# Tuning a nanobody against a DUF2007 domain-containing protein

The target is a DUF2007 domain-containing protein from a candidate division Zixibacteria bacterium.

Target sequence: MTDDGNELVCLRTFNERTQAELTKAYLEAHGIEVIVRADDAGGMIPSITMSASRPCILVRVKDAAEAQRLLKDAEDKLKEQE

Starting nanobody (numbered sequentially, not by an antibody scheme): DVQLVESGGGLVQPGGSLRLSCAASGRNFRRHSFGWFRQAPGKEREFVVAITRYDSTNDAVSLEGRFTISRDNAKNTVYLQINSLRPEDTAVYYCASGVGIFDYAYEEEDDFDYWGQGTLVTVSS

Predicted complex (target, then binder):
């Protein structure tokens, strides 16, 4: 049985493409490969129809947990400074 | 810490409009994202609308665009404009705040760290 960790998953959605690109740059600076998806390819899948037009960042499944940790850590550091 | 205090709730007629306010205290208001949630009697709290530190917004599609969020950085205040009120909008409305370095579409309770006490909106039936 082979676990295909190279499949892509949507990690987070955004209101604007520019902000997805900024988050991609942050993650890539930390070694995570990221693709920004903003087209309506997902409109054919009922379970994601409501979010199909929003930009999202795609990462490989194997990287998803580390990517989420990196994003959470950045936000946690700001909370600690308040 | 951030403290949030909602106001502006009350009894309104169907079809009417209401503006809620959320006064925020604490440091770095400009660096926060804000959201409004609501909880109807006997139901789970649900997402209504959010605004990021970059002023981008997202709303719950089921609410048909009747809810608009805005913020006034000079007054450290977030607003919720509710239009075309319906009896099913009766709920306690909560303001929430989170630190938002990234401009996500914030819509989950876990995206927010600070919560107000809520303000009750009652729409007569």
């Amino acid at each position: 049985m082979t676990d295909d960790g190279n499949e892509l998953v949507c990690l987070r959605t955004f209101n604007e493409r520019t902000q997805a690109e900024l988050t991609k740059a942050y993650l890539e600076a930390h070694g995570i490969e990221v693709i920004v998806r903003a087209d309506d390819a997902g409109g054919m899948i009922p379970s994601i129809t409501m979010s199909a037009s929003r930009p999202c960042i795609l990462v490989r499944v194997k990287d998803a947990a580390e990517a989420q940790r990196l994003l959470k850590d950045a936000e946690d550091k700001l909370k600690e400074q308040e | 810490d951030v403290q949030l205090v909602e106001s502006g709730g009350g009894l309104v007629q169907p079809g009417g409009s209401l503006r809620l306010s959320c006064a925020a205290s604490g440091r770095n208001f400009r660096r926060h994202s804000f959201g409004w949630f609501r909880q109807a009697p006997g139901k789970e709290r649900e997402f209504v609308v959010a605004i990021t530190r970059y002023d981008s917004t997202n709303d719950a599609v089921s609410l048909e665009g009747r809810f608009t969020i805005s913020r006034d950085n000079a007054k450290n205040t977030v607003y919720l404009q509710i239009n075309s009120l319906r009896p099913e909008d009766t709920a306690v409305y909560y303001c929430a705040s989170g630190v938002g370095i990234f401009d996500y579409a914030y819509e989950e309770e876990d995206d927010f760290d600070y919560w107000g006490q809520g303000t009750l909106v009652t729409v007569s039936s």

All structures and binding outcomes here are computed, not measured.

## Step 1: A105D

The binder's A105, in CDR3, forms a backbone-to-backbone hydrogen bond with target T13 and rests against F14 and R54. With aspartate, the design is predicted to bind much more tightly, and the change is kept.

D105 retains those contacts and adds a hydrogen bond to T13 and a salt bridge to R54. The likely benefit is a longer, polar side chain reaching partners that a methyl group cannot.

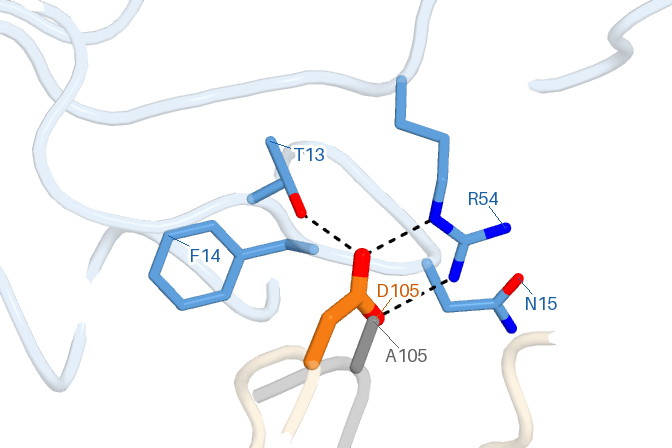
A105D, with the old side chain in gray, the new one in orange and target T13, F14, N15 and R54 in blue. Dashes in these pictures mark polar contacts in a single prediction; the text goes by what most predictions agree on, which may be fewer bonds.

## Step 2: V99I

In CDR3, V99 lies against L78 and K79 on a target helix. Isoleucine leaves the prediction about level, so valine stays. The extra carbon reaches target E82, apparently to little effect.

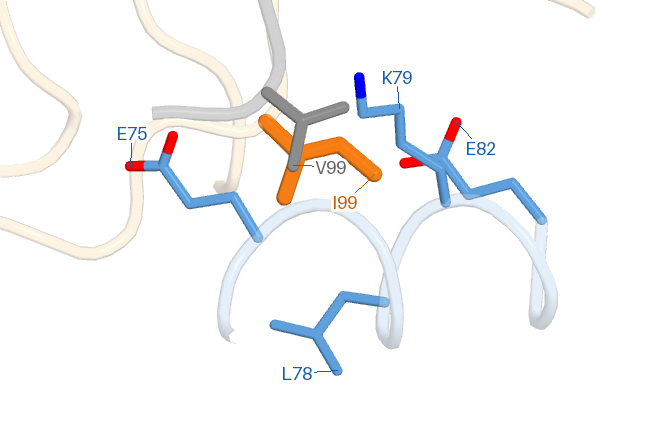
V99I beside target E75, L78, K79 and E82.

## Step 3: T57I

T57, in CDR2, hydrogen-bonds through its backbone to target R54. The variant comes out behind in the prediction and is dropped. I57 loses that bond and only grazes target N15, perhaps because the bulkier side chain shifts the loop.

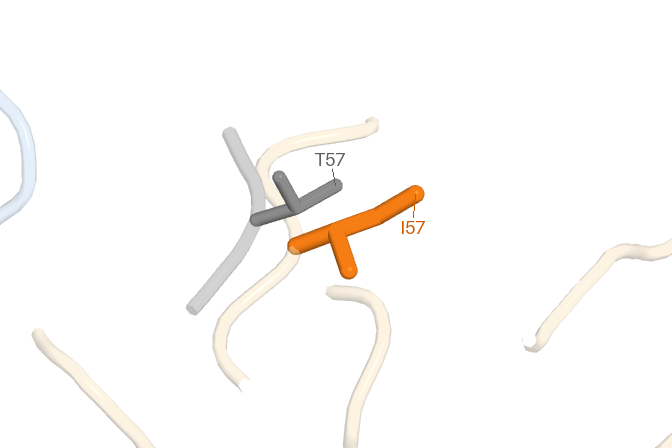
T57I, with no target residue near enough to draw.

## Step 4: I101L

I101, in CDR3, sits against target A74, E75 and L78, with a backbone hydrogen bond to E75. The modelled interaction gets stronger with leucine, which is carried forward.

L101 has the same partners, while binder Y104 gains contact with target T23. Moving the side chain's branch away from the backbone may let the loop settle better against the helix.

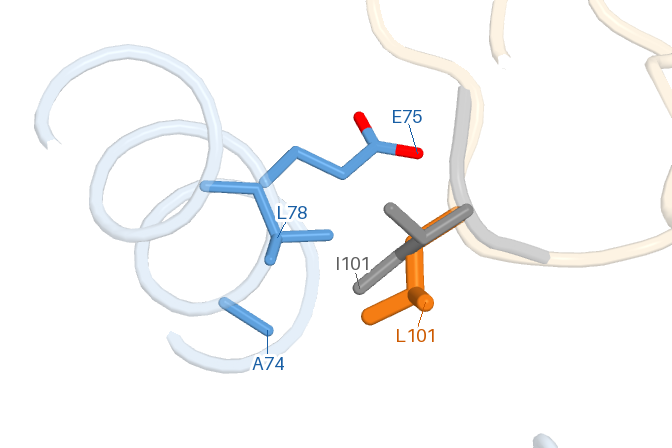
I101L against target A74, E75 and L78.

## Step 5: L101N

Asparagine now replaces the leucine lying on target A74, E75 and L78. This is a far poorer predicted binder, and leucine stays. The model cannot place the variant reliably. Since the two side chains are similar in size, the spot probably needs a hydrophobic one.

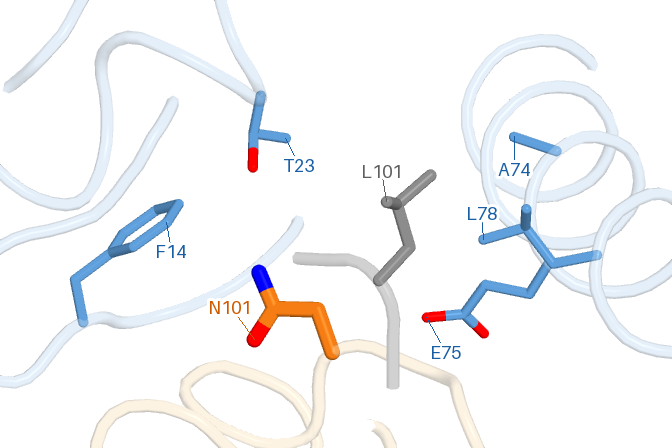
L101N overlaid on the earlier pose, near target F14, T23, A74, E75 and L78.

## Step 6: V99I

With L101 in place, binder V99 still touches target L78 and K79. Isoleucine again makes no real difference to the prediction and is not kept. It adds contacts with target E75 and E82, so touching more residues is not necessarily a gain.

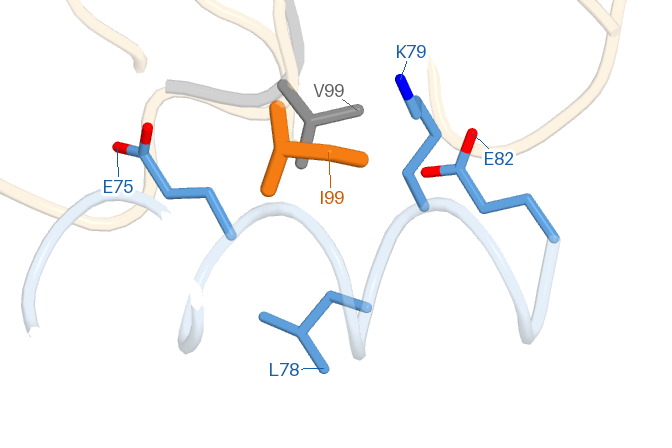
V99I among target E75, L78, K79 and E82.

## Step 7: D105N

Binder D105 hydrogen-bonds to target T13, touches F14 and pairs with R54. Its neutral counterpart, asparagine, is predicted to bind about as well, and aspartate remains.

N105 keeps the T13 and F14 contacts, while binder E107 takes up a salt bridge with R54. A charge at 105 thus seems dispensable, possibly because a neighbour can compensate.

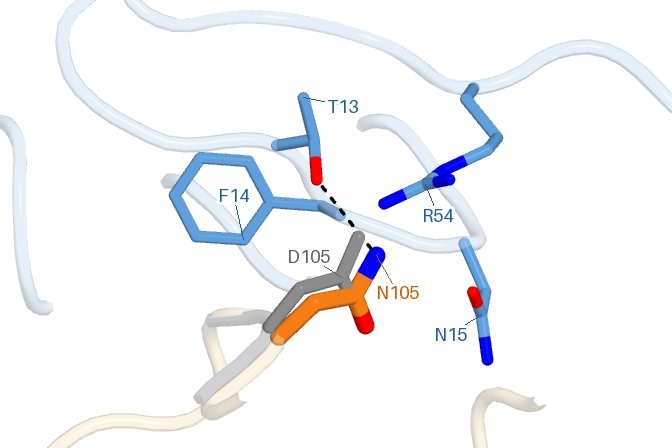
D105N beside target T13, F14, N15 and R54.

## Step 8: G100S

G100, in CDR3, only brushes target E75. With serine the modelled interaction gets weaker, so glycine stays.

S100 itself hardly meets the target, and binder L101, F102 and Y104 lose contact with target E75, L22 and T23, respectively. The loop may shift, though the contacts don't show why serine would cause that.

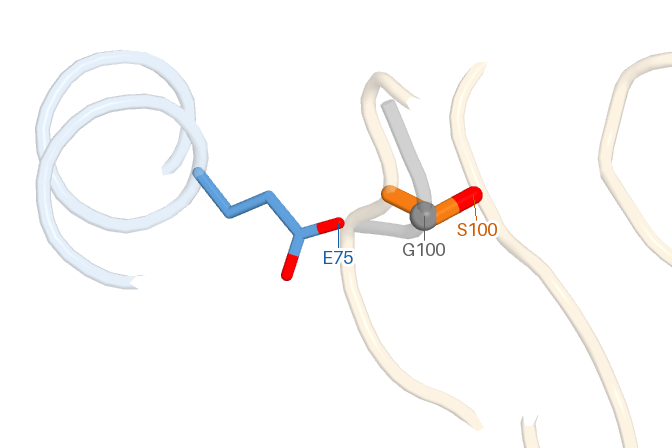
G100S near target E75.

## Step 9: V99I+Y106R+E108Y

All three positions are in CDR3: V99 touches target L78 and K79, Y106 hydrogen-bonds to target E75, and E108 has no consistent partner. The combination comes out ahead in the prediction and becomes the best design so far.

R106 forms a salt bridge with E75, Y108 lies against target R12, and I99 extends to E75. Since V99I alone was neutral, the new charge pair or the aromatic contact is a plausible source of the gain, but neither is tested separately.

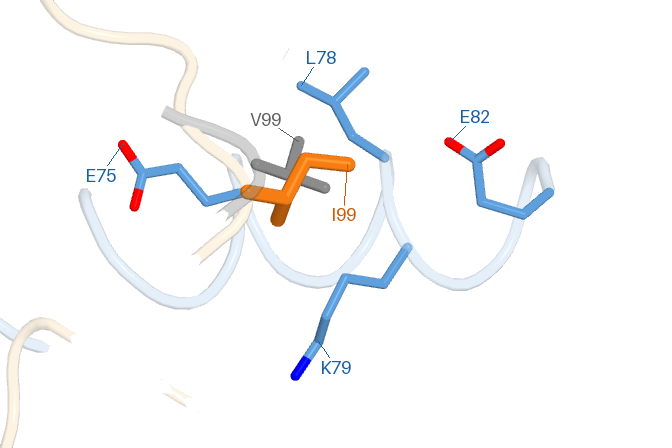
V99I, one of the three changes, with target E75, L78, K79 and E82.

## Step 10: G100D

Binder G100 now skims target E75 and L78. Aspartate leaves predicted binding about where it was and is not adopted. D100 puts a negative charge near E75, which would normally be unfavourable, and the contacts don't explain why it is tolerated.

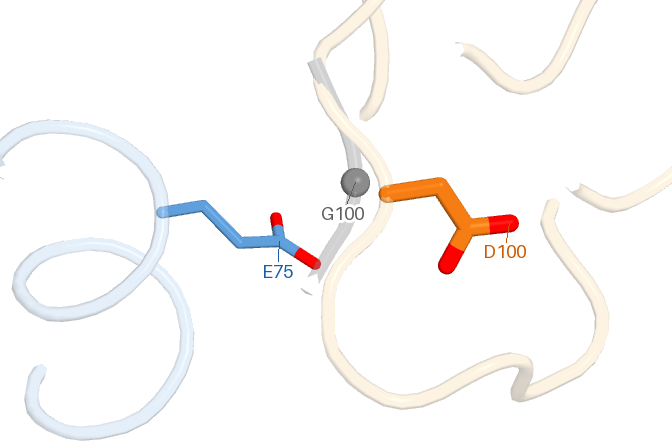
G100D near target E75.

## Step 11: G100P

Proline replaces the same glycine at the edge of target E75 and L78. The prediction is essentially unchanged, and glycine stays. P100 makes only glancing contact with E75. Tolerance of such a rigid residue suggests that glycine's flexibility is not essential here.

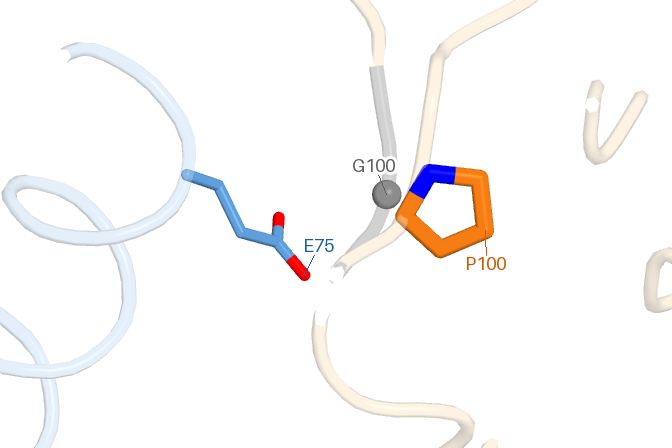
G100P beside target E75.

## Step 12: D105E+R106N+D111E

These CDR3 residues each form a salt bridge: D105 with target R54, R106 with target E75, and D111 with target R12. The variant is far inferior by the score and is discarded.

No dependable pose emerges. Removing one charge and lengthening two acidic side chains could disturb all three pairs, but no single change can be blamed.

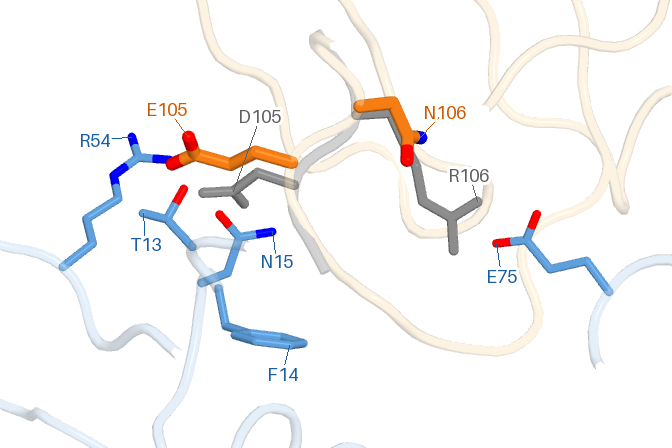
D105E and R106N with target T13, F14, N15, R54 and E75.

## Step 13: D103K

D103, in CDR3, rests against target Q19. With lysine, the design is predicted to bind far more weakly, so aspartate stays. The pose is too uncertain to read contacts from. One possibility is that the short acidic side chain helps shape the loop.

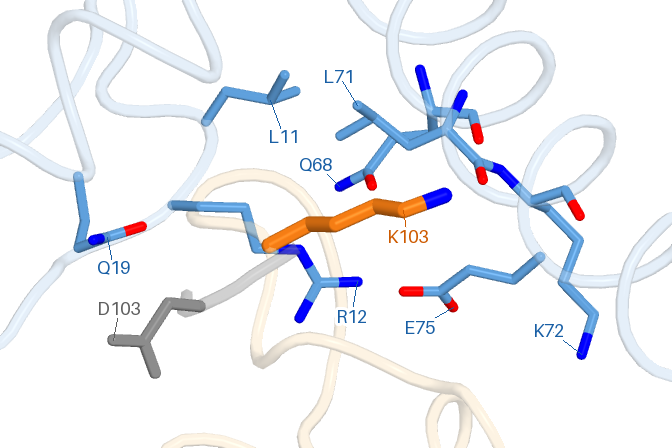
D103K overlaid on the earlier pose, with target residues including R12, Q19, L71 and K72.

## Step 14: D105H

Histidine replaces binder D105, the partner of target T13, F14 and R54. It roughly ties with the best design so far in the prediction and is not kept.

H105 preserves the T13 and F14 contacts and trades the salt bridge for hydrogen bonds to target N15. This again points to polar contacts mattering more than charge.

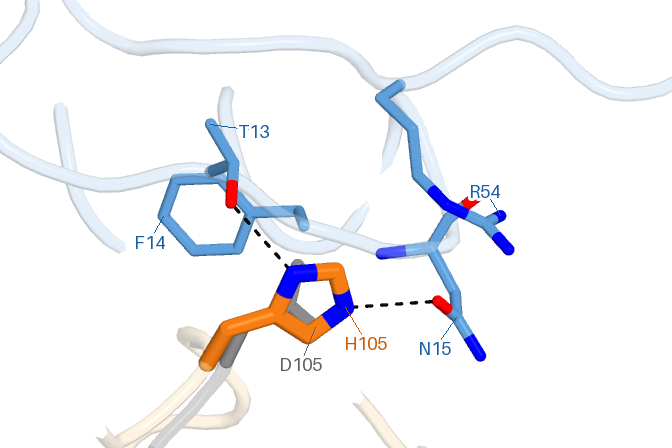
D105H beside target T13, F14, N15 and R54.

## Step 15: F102I

F102, in CDR3, nestles among the target's helical residues Y26, L71, A74 and E75, and its backbone hydrogen-bonds to E75. Isoleucine falls far behind in the prediction and is rejected. The model finds no convincing placement, probably because a smaller, branched side chain cannot fill the ring's space.

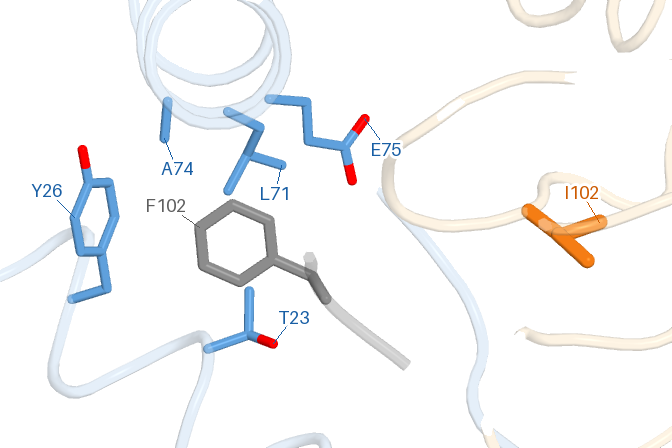
F102I overlaid on the earlier pose, among target T23, Y26, L71, A74 and E75.

## Step 16: S56D+Y104F+D105Y

In CDR2, S56 touches target N15. In CDR3, Y104 lies on target R12, F14 and L71, and D105 engages T13, F14 and R54. Predicted binding holds about steady, and none of the changes is kept.

D56 hydrogen-bonds to N15 and Q19, while F104 keeps R12 and F14 but loses L71. Y105 retains the backbone bond to T13 and adds a hydrogen bond to N15, with no salt bridge. Gains and losses may be cancelling.

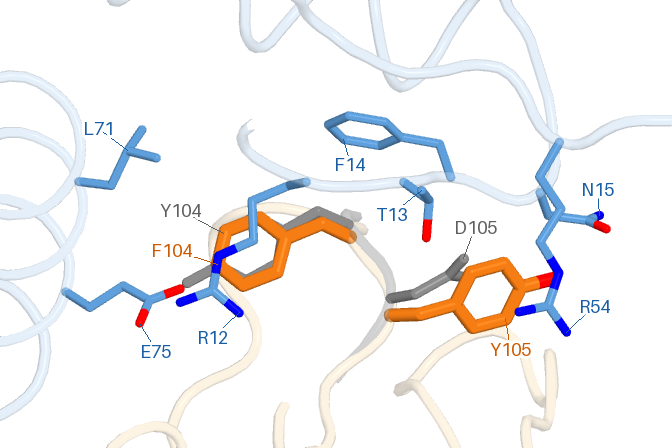
D105Y and Y104F with target residues including R12, T13, F14, N15 and R54.

## Step 17: D113Q

D113, in CDR3, forms salt bridges with target K72 and K79. Glutamine makes a poorer predicted binder, so aspartate stays. Q113 scarcely reaches K79, and a new hydrogen bond from binder Y104 to target E75 apparently cannot replace the lost charge pairing.

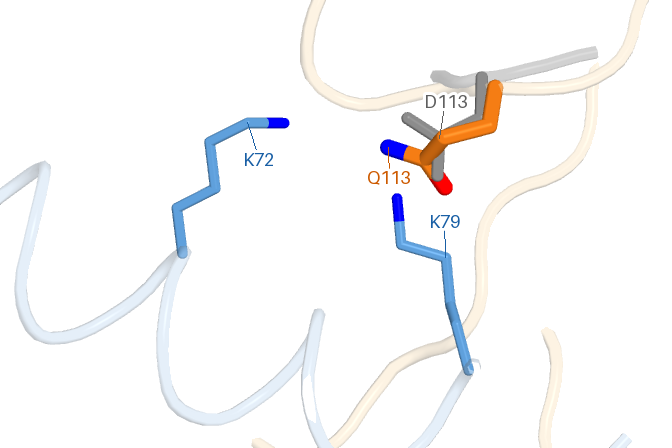
D113Q near target K72 and K79.

## Step 18: D103L

Leucine replaces binder D103 next to target Q19. The modelled interaction gets much weaker, and the change is dropped. There is no trustworthy pose to inspect, but leucine is uncharged, so lysine's positive charge is unlikely to be the whole explanation for step 13.

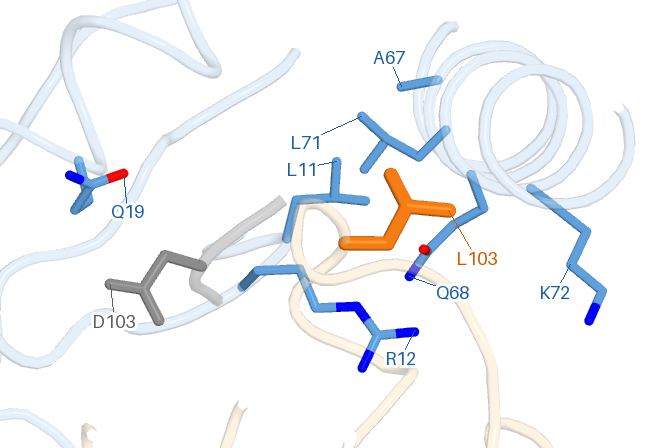
D103L overlaid on the earlier pose, with target residues including L11, R12, Q19 and L71.

## Step 19: D103V

The smaller valine takes the place of binder D103, again at its contact with target Q19. It comes out far behind in the prediction, and aspartate remains. The complex again cannot be modelled with confidence. Aspartate may support the loop's shape or suit nearby target R12 and K72, but its Q19 contact alone doesn't explain this sensitivity.

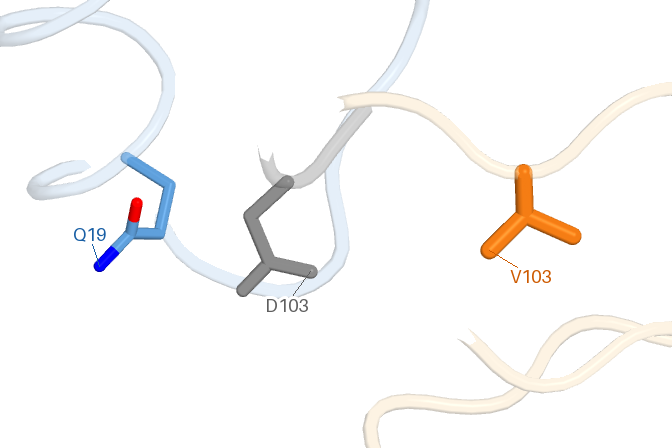
D103V overlaid on the earlier pose, beside target Q19.

## The resulting design and what the target favours

The best design overall carries V99I+I101L+D105 in place of A105, together with Y106R+E108Y, and is predicted to bind far more tightly than the start, with a confidently modelled interface.

Final sequence: DVQLVESGGGLVQPGGSLRLSCAASGRNFRRHSFGWFRQAPGKEREFVVAITRYDSTNDAVSLEGRFTISRDNAKNTVYLQINSLRPEDTAVYYCASGIGLFDYDREYEDDFDYWGQGTLVTVSS

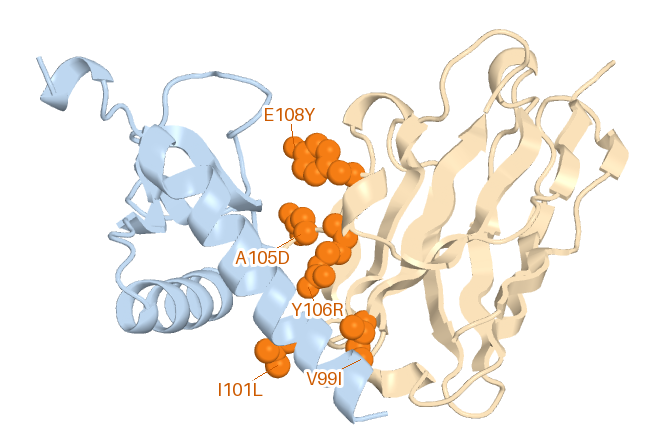
The whole final complex, with the target in pale blue, the binder in pale orange and the changed side chains as orange spheres.

In the predictions, the binder's CDR3 carries the interface. They favour a hydrophobic centre against the target's helices, with leucine at 101 and phenylalanine at 102, followed by aspartate at 103. At 105 they favour a side chain able to hydrogen-bond near target T13 and N15, with the backbone bond to T13 intact. Aspartate, asparagine and histidine serve about equally.

Around that centre, the favoured design matches the target's charges: binder D113 with K72 and K79, binder R106 with E75, and binder D111 with R12. Of these, only D113 is tested alone. The binder's aromatic Y104 and Y108 also lie against R12. Position 99 accepts valine or isoleucine, and 100 accepts glycine, aspartate or proline.

The predictions argue most strongly against asparagine at 101, isoleucine at 102, replacing D103, and the combination D105E+R106N+D111E. They also disfavour T57I, G100S and removing the charge at 113.